# Mutational analysis of a nanobody designed against an Abi family protein

The target was an Abi family protein from Bacteroidota, possibly a single domain of it: MVTEDIKLILKNLIKSGILPKTMSTRKVVEYLNSKEYHRAKLYLPEFKELLGRRRIGADKNFEFDTLKVIEFEMELQGTISFPVN

The starting nanobody, numbered sequentially along its chain, was: QVQLVESGGGLVQAGGSLRLSCAASGRTSDLDITGWFRQAPGKEREIVGAINSFFDNTYYADSVRGRVTISRDYAQNTVYLQMNSLKPEDTAVYYCAAGNLRSLGSGPGGDPFIYWGQGTQVTVSS

Here is the predicted structure of the unmutated complex.
Amino acid sequence: MVTEDIKLILKNLIKSGILPKTMSTRKVVEYLNSKEYHRAKLYLPEFKELLGRRRIGADKNFEFDTLKVIEFEMELQGTISFPVN
Amino acid sequence: QVQLVESGGGLVQAGGSLRLSCAASGRTSDLDITGWFRQAPGKEREIVGAINSFFDNTYYADSVRGRVTISRDYAQNTVYLQMNSLKPEDTAVYYCAAGNLRSLGSGPGGDPFIYWGQGTQVTVSS
Repeated sequence: MVTEDIKLILKNLIKSGILPKTMSTRKVVEYLNSKEYHRAKLYLPEFKELLGRRRIGADKNFEFDTLKVIEFEMELQGTISFPVN
Repeated sequence: QVQLVESGGGLVQAGGSLRLSCAASGRTSDLDITGWFRQAPGKEREIVGAINSFFDNTYYADSVRGRVTISRDYAQNTVYLQMNSLKPEDTAVYYCAAGNLRSLGSGPGGDPFIYWGQGTQVTVSS
């Protein structure tokens, strides 16, 4: 499938080290480059599973799964469609 | 539109060194990844390494690890591939390629490398 082919390509780019496994909140905001997806928005509960958000340490420091962030951006631009339940 | 021009290829003896250059022109402000690829006769094109300015990381393929370095000169809009300890097996046409990681879906199959140079021949004699 086109979507599964894209996921495989991204996984290979991450496995090789061309892309990092995770990105900071700041990098996610920069990557999405959208007024809608600012820092406070990305901390909402729906983005935990959607973007693979995890807390780093005791403070409000978070990291996000690079694969999920890139796939989300592709969906926003209409490049790929995620399966619906 | 972006144009990439490779230079620095040539004939070199085994054990020698070469530095390849990839000069970019045009709309380069959106470029955030540059890679070096090579293709030997009868083989598939393979990545040699890449420099990612968005995530500030550099990647090298296992076949060249420890023998190559990728660096960037922002003032010249140029990415370099320094190759040392060259072997006959490194003989290939070397290509630079560049892209924008925020446009991954715009290329075929999500490939970040959209713009390609014409290539430069590297020949390593024994």

Nothing was measured experimentally; all structures and binding effects are computational predictions.

1. Phe55Val + Tyr59Ser, both in CDR2, was predicted to impair binding relative to the starting design, which served as the template and was retained. Phe55 had rested against Leu19, Pro20 and Met23 of the target, and Tyr59 against its Ser16, Gly17 and Ile18. The mutant could not be placed reliably. Removing two aromatic rings probably left this surface poorly covered, although their contributions could not be separated.

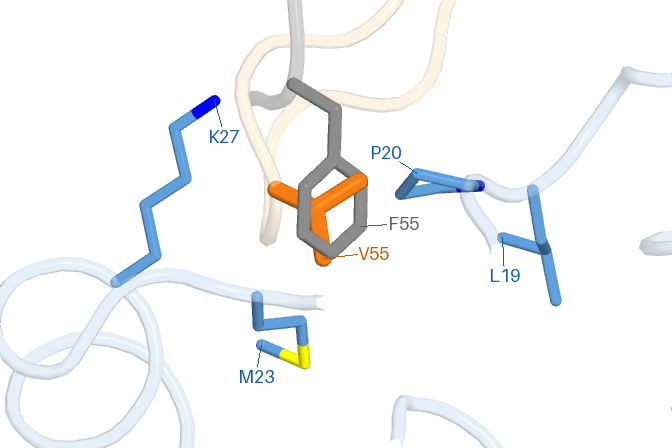
Phe55Val beside target Leu19, Pro20, Met23 and Lys27, with the old side chain in gray, the new one in orange and target residues in blue. Only one of the repeated predictions is pictured each time, with dashes for its possible hydrogen bonds; the text follows the consensus of the predictions, so the two can differ.

2. Predicted affinity decreased with Tyr59Met + Leu104Glu, and the pair was discarded. The model found no dependable binding arrangement. Methionine lacked the flat ring that Tyr59 had laid over target residues 16 to 18, while glutamate put a charge where CDR3 Leu104 had met the target's nonpolar Met74. Either could have been responsible.

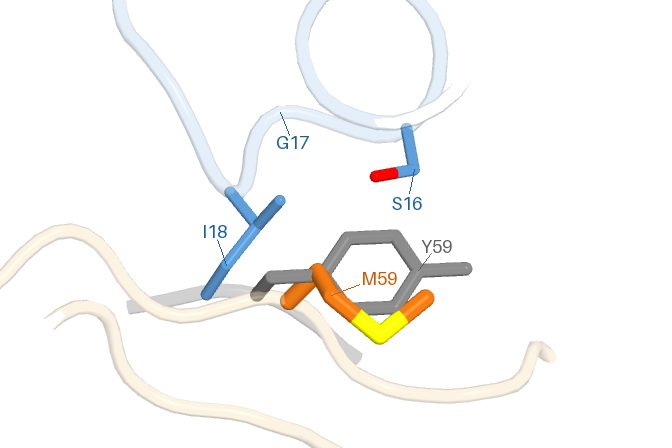
Tyr59Met beside target Ser16, Gly17 and Ile18.

3. Leu104Gln alone was also expected to reduce affinity and was not kept. The complex was again too uncertain for new contacts to be read. Since both a neutral amide and the earlier acid had fared poorly in place of the leucine touching target Met74, the position appeared to need a hydrophobic side chain.

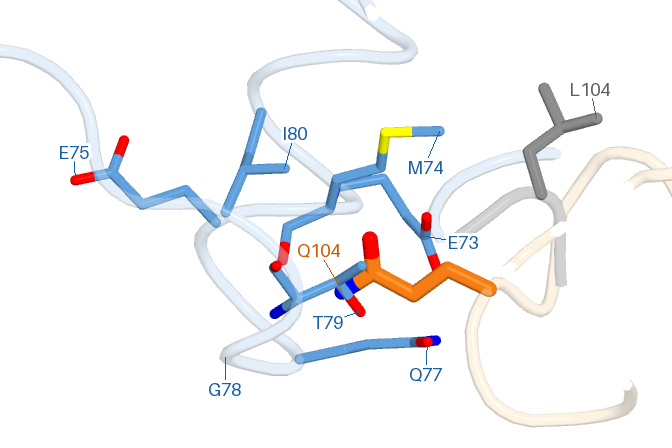
Leu104Gln laid onto the template's pose, near target Glu73, Met74, Gln77 and Ile80.

4. The Ile33Leu + Phe54His mutant was less likely to bind, by the model, and the template stood. Ile33 in CDR1 had only grazed target Ile18, whereas Phe54 in CDR2 had lain against the target's Lys27, Glu30 and Tyr31, with a hydrogen bond from its own backbone to Lys27. No trustworthy pose emerged. The more polar histidine may have suited that patch poorly, but its effect was not isolated.

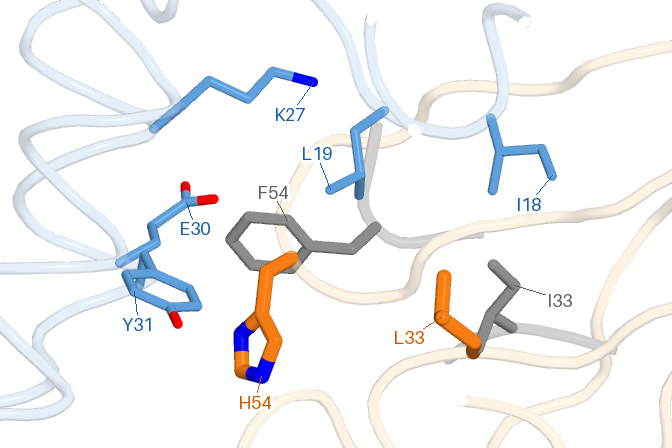
Ile33Leu + Phe54His with target Ile18, Leu19, Lys27, Glu30 and Tyr31.

5. Phe54Leu was predicted to be harmless, but offered no advantage and was not adopted. Leucine kept only the contact with target Tyr31, and the nanobody shifted. In the new pose, its Phe55 reached the target's Tyr31 and Ile70, and its Asp56 formed a salt bridge with target Lys27. These gains may have compensated for the lost ring.

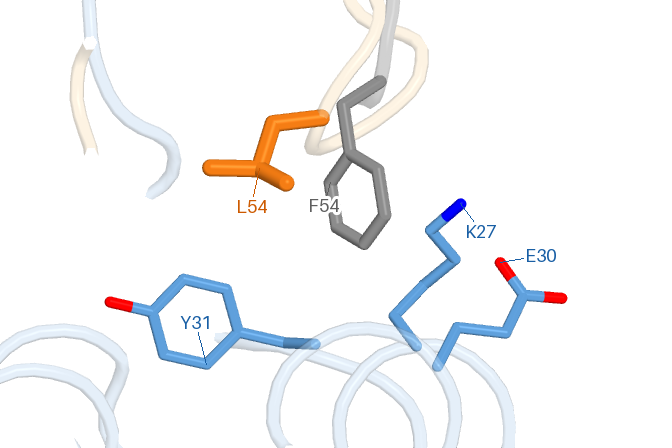
Phe54Leu beside target Lys27, Glu30 and Tyr31.

6. Asn57Phe + Arg102Lys was predicted to be harmful and was set aside. Asn57 in CDR2 had hydrogen-bonded to the backbone of target Gly17 and Ile18. Arg102 in CDR3 had leaned on target Tyr31 and bonded to its backbone. Phenylalanine cannot make side-chain hydrogen bonds, and lysine offers fewer than arginine, but without a reliable mutant complex the cause remained open.

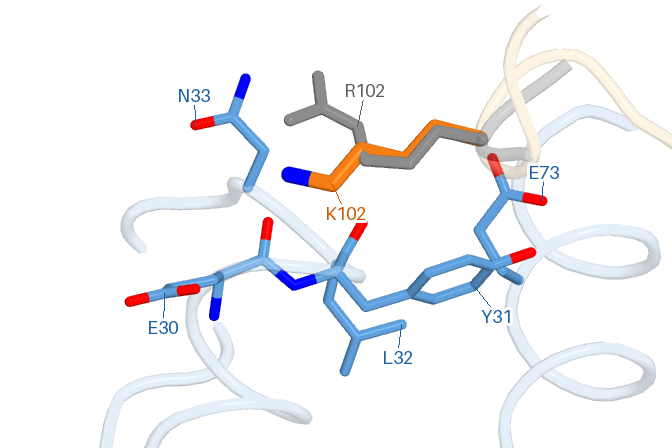
Arg102Lys laid onto the template's pose, near target Glu30, Tyr31, Leu32, Asn33 and Glu73.

7. With Leu101Trp in CDR3, predicted affinity was essentially unchanged, so the template remained. Leucine had contacted target Leu19 and made a backbone hydrogen bond to Tyr31. Tryptophan lost that bond but spread across the target's Leu19, Tyr31 and Ile70. The pose moved, taking the nanobody's Leu104 from target Met74 to Ile9. The larger ring thus seemed to be accommodated by rearrangement, without net benefit.

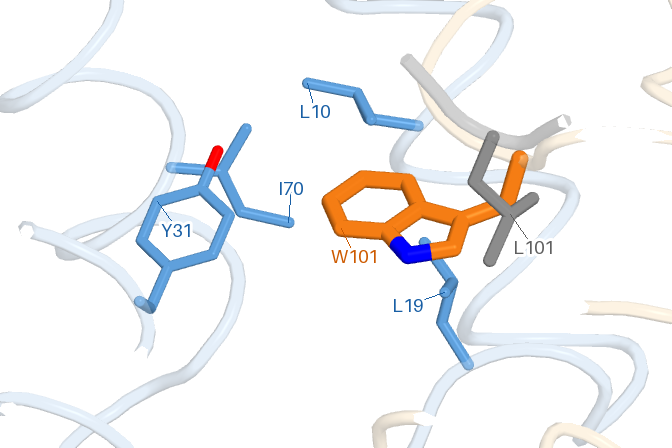
Leu101Trp with target Leu10, Leu19, Tyr31 and Ile70, the old nanobody laid onto the new pose.

8. Ser53Leu + Pro112Ile was predicted to improve binding greatly and became the new template. Position 53 in CDR2 made no stable target contact before or after, and Ile112 in CDR3 touched target Leu13, as proline had. The differences lay elsewhere. The nanobody's Leu101 gained target Ile70, and its Arg102 stopped leaning on Tyr31 while gaining a salt bridge to the target's Glu73 and a contact with Gln77. Its Asn57 lost the hydrogen bond to target Ile18. Replacing a rigid proline may have let CDR3 settle more favorably, but neither mutation could be credited alone.

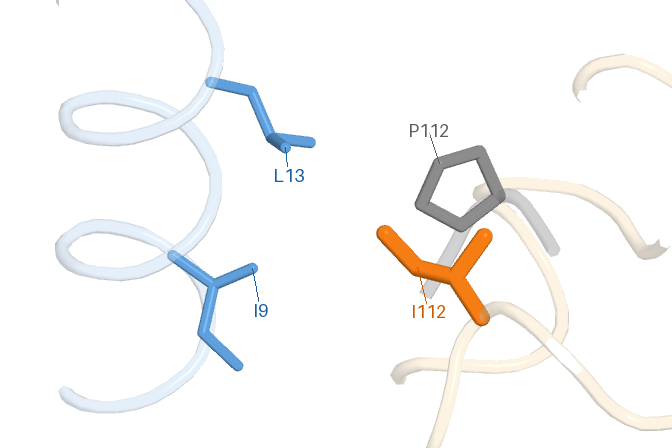
Pro112Ile beside target Ile9 and Leu13.

9. Gly105Leu in CDR3 was expected to enhance affinity and was carried forward. Glycine had only brushed target Ile6, whereas leucine rested on target Met74. The gain plausibly came from covering a hydrophobic part of that helix with a side chain where there had been none.

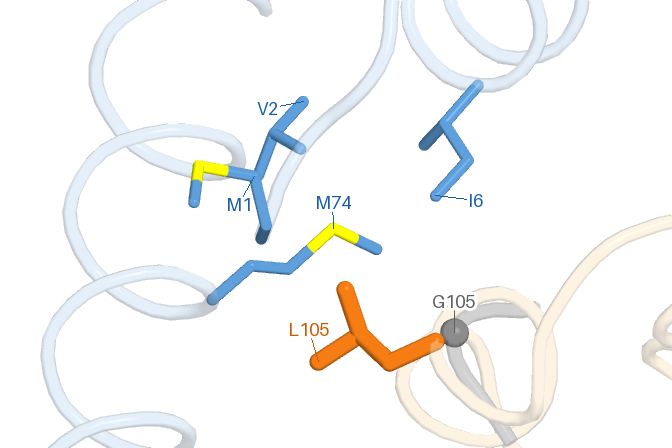
Gly105Leu among target Met1, Val2, Ile6 and Met74.

10. Predicted affinity decreased sharply with Ala50Met + Phe54Met, which was rejected. Met50 in CDR2 pressed on target Ile18, which alanine had scarcely reached. Met54 kept the target's Glu30 and Tyr31 but exchanged packing against Lys27 for a backbone hydrogen bond. The nanobody's Asn52 gained a bond to the backbone of target Ile18 and its Arg102 packed against Glu73, but its Phe55 lost target Leu19. The added contacts apparently did not offset a disturbed fit of CDR2, whichever mutation caused it.

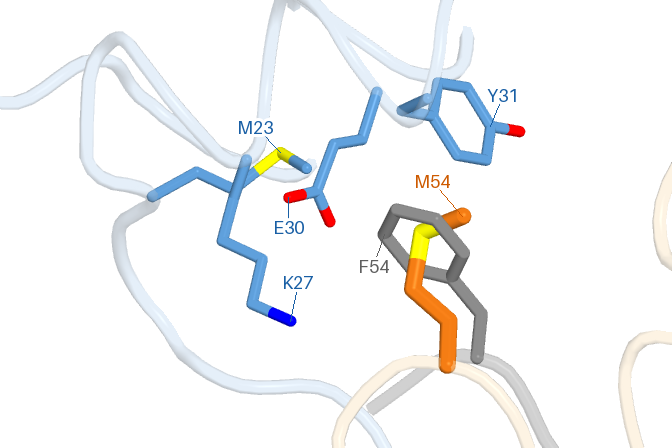
Phe54Met beside target Met23, Lys27, Glu30 and Tyr31.

11. Phe54Trp on its own was predicted to impair binding severely, leaving the template unchanged. Like methionine, tryptophan kept the target's Glu30 and Tyr31 and traded packing on Lys27 for a backbone hydrogen bond. Again the nanobody's Asn52 bonded to target Ile18, while its Phe55 lost Leu19. The recurrence suggested that the shape of residue 54 influenced how its neighbor was seated, and that aromatic character alone was insufficient.

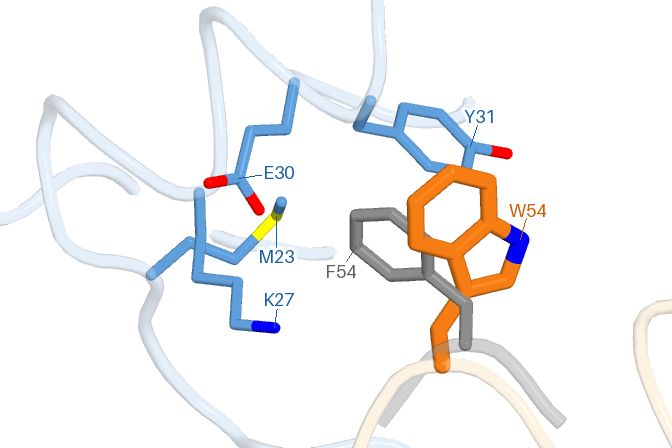
Phe54Trp beside target Met23, Lys27, Glu30 and Tyr31.

12. Thr58Tyr + Leu101Met was less likely to bind, by the model, and was dropped. Position 58 in CDR2 remained at the fringe of target Gly17 and Ile18. Met101 kept target Leu19 but exchanged Ile70 for Leu13, while the nanobody's Phe55 gained target Tyr31. Losing Ile70, which both leucine and tryptophan had been able to reach, may have mattered, though the tyrosine could also have contributed.

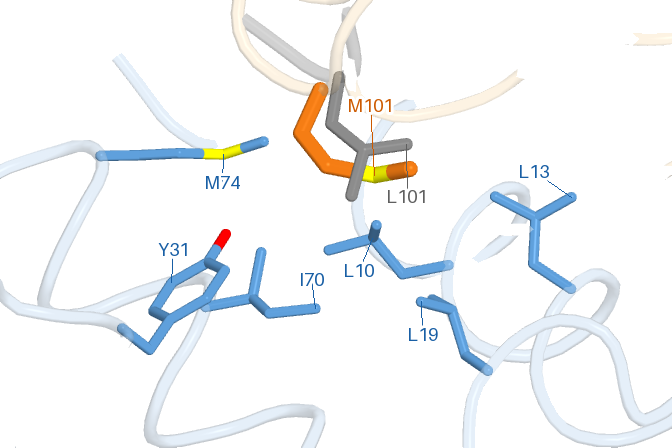
Leu101Met among target Leu10, Leu13, Leu19, Tyr31, Ile70 and Met74.

13. Ile112Phe was expected to reduce affinity, and isoleucine was retained. Despite its size, phenylalanine made no lasting contact with the target, giving up Leu13, and the nanobody's Leu101 also lost target Leu19. The ring probably did not fit where the more compact proline and isoleucine had sat.

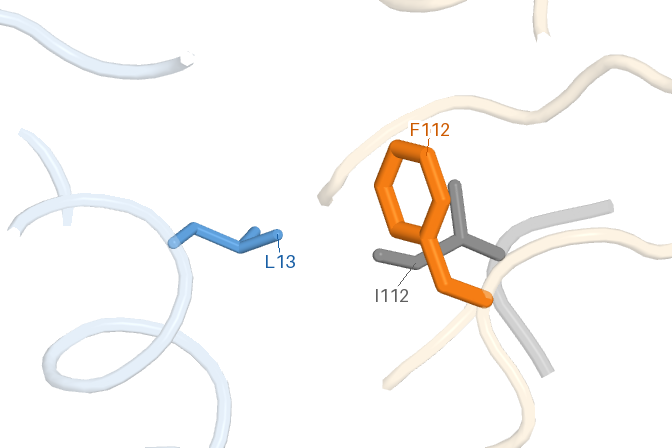
Ile112Phe near target Leu13.

14. Predicted affinity increased with Asp30Ser + Asn57Leu, and this design became the template. Position 30 in CDR1 had no consistent target contact in either form. Leu57 gave up asparagine's hydrogen bond to the backbone of target Gly17, but extended its packing from Ile18 to Leu19 and Pro20. The nanobody's Asn52 also bonded to the backbone of target Ile18. Better coverage of this hydrophobic loop was the likelier explanation, although an indirect effect of Ser30 could not be excluded.

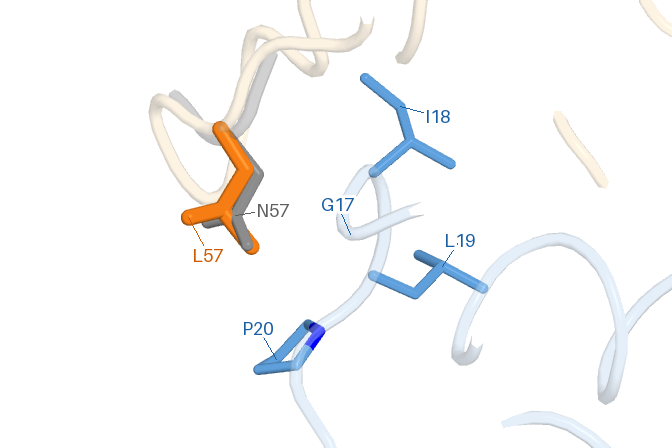
Asn57Leu beside target Gly17, Ile18, Leu19 and Pro20.

15. Leu57Tyr was predicted to be very harmful and was not retained. Tyrosine touched the same target residues, Ile18, Leu19 and Pro20, but the nanobody lost the bond from Asn52 to target Ile18 and the contact of Phe55 with target Lys27. The bulkier ring may have displaced its CDR2 neighbors, a reading consistent with the unfavorable prediction for the pair containing Phe57 in round 6.

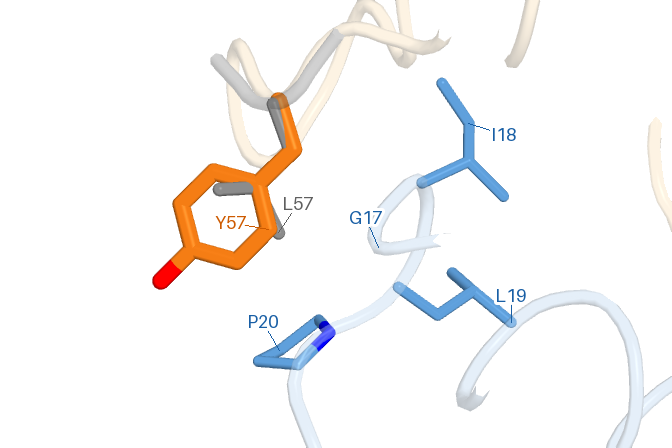
Leu57Tyr beside target Gly17, Ile18, Leu19 and Pro20.

16. Ala50Phe + Phe54Glu was far less likely to bind, by the model, and the template was kept. The mutant could not be positioned with any certainty. Phenylalanine may have crowded target Ile18, which Ala50 had only skimmed. Glutamate removed the ring lying on the target's Lys27, Glu30 and Tyr31, and may have been repelled by Glu30. These explanations could not be distinguished.

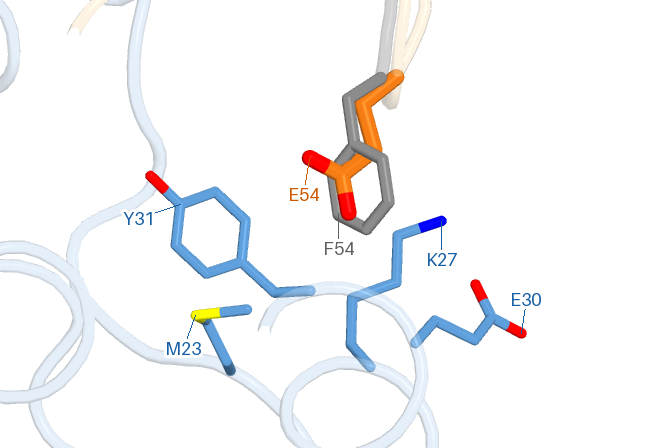
Phe54Glu laid onto the template's pose, near target Met23, Lys27, Glu30 and Tyr31.

The best design was that of round 14, carrying Asp30Ser + Ser53Leu + Asn57Leu + Gly105Leu + Pro112Ile. It was predicted to bind far better than the starting nanobody, with a confidently modelled interface. Its sequence was: QVQLVESGGGLVQAGGSLRLSCAASGRTSSLDITGWFRQAPGKEREIVGAINLFFDLTYYADSVRGRVTISRDYAQNTVYLQMNSLKPEDTAVYYCAAGNLRSLLSGPGGDIFIYWGQGTQVTVSS

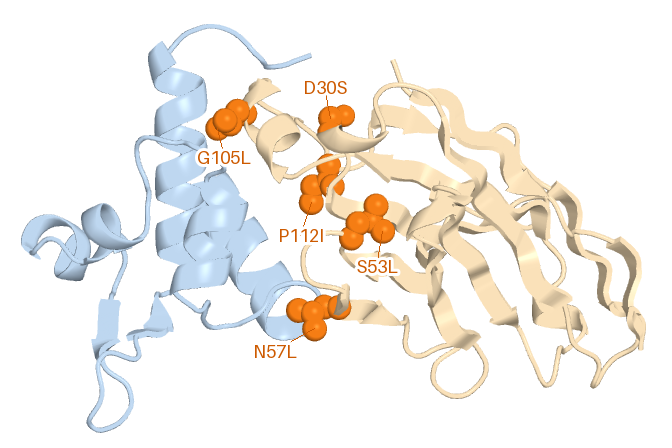
The final complex, with the target in pale blue, the nanobody in pale orange and the side chains that differ from the start as orange spheres.

Overall, the predictions favored a largely hydrophobic interface with closely matched side-chain sizes. In CDR2, they favored Phe54 against the target's Lys27, Glu30 and Tyr31, and Phe55 against its Leu19, Pro20, Met23 and Lys27. The target loop from Ile18 to Pro20 was best covered by a medium-sized aliphatic residue, Leu57, accompanied by Tyr59 on target Ser16 and Ile18 and a hydrogen bond from Asn52 to the Ile18 backbone.

In CDR3, the favored arrangement set three leucines against nonpolar target residues: Leu101 on Leu10, Leu19 and Ile70, Leu104 on Ile6 and Ile9, and Leu105 on Met74. Arg102 supplied a positive charge for target Glu73 and also touched Gln77. Leu53 and Ile112 were favored as a pair, although neither was among the final design's main contacts.

The predictions argued against polar residues at nanobody position 104, tryptophan at 54, and aromatic rings at 57 or 112. Enlarging Ala50, replacing Phe55 or Tyr59, and placing histidine, methionine or glutamate at 54 also appeared unfavorable, but only in combination with other mutations.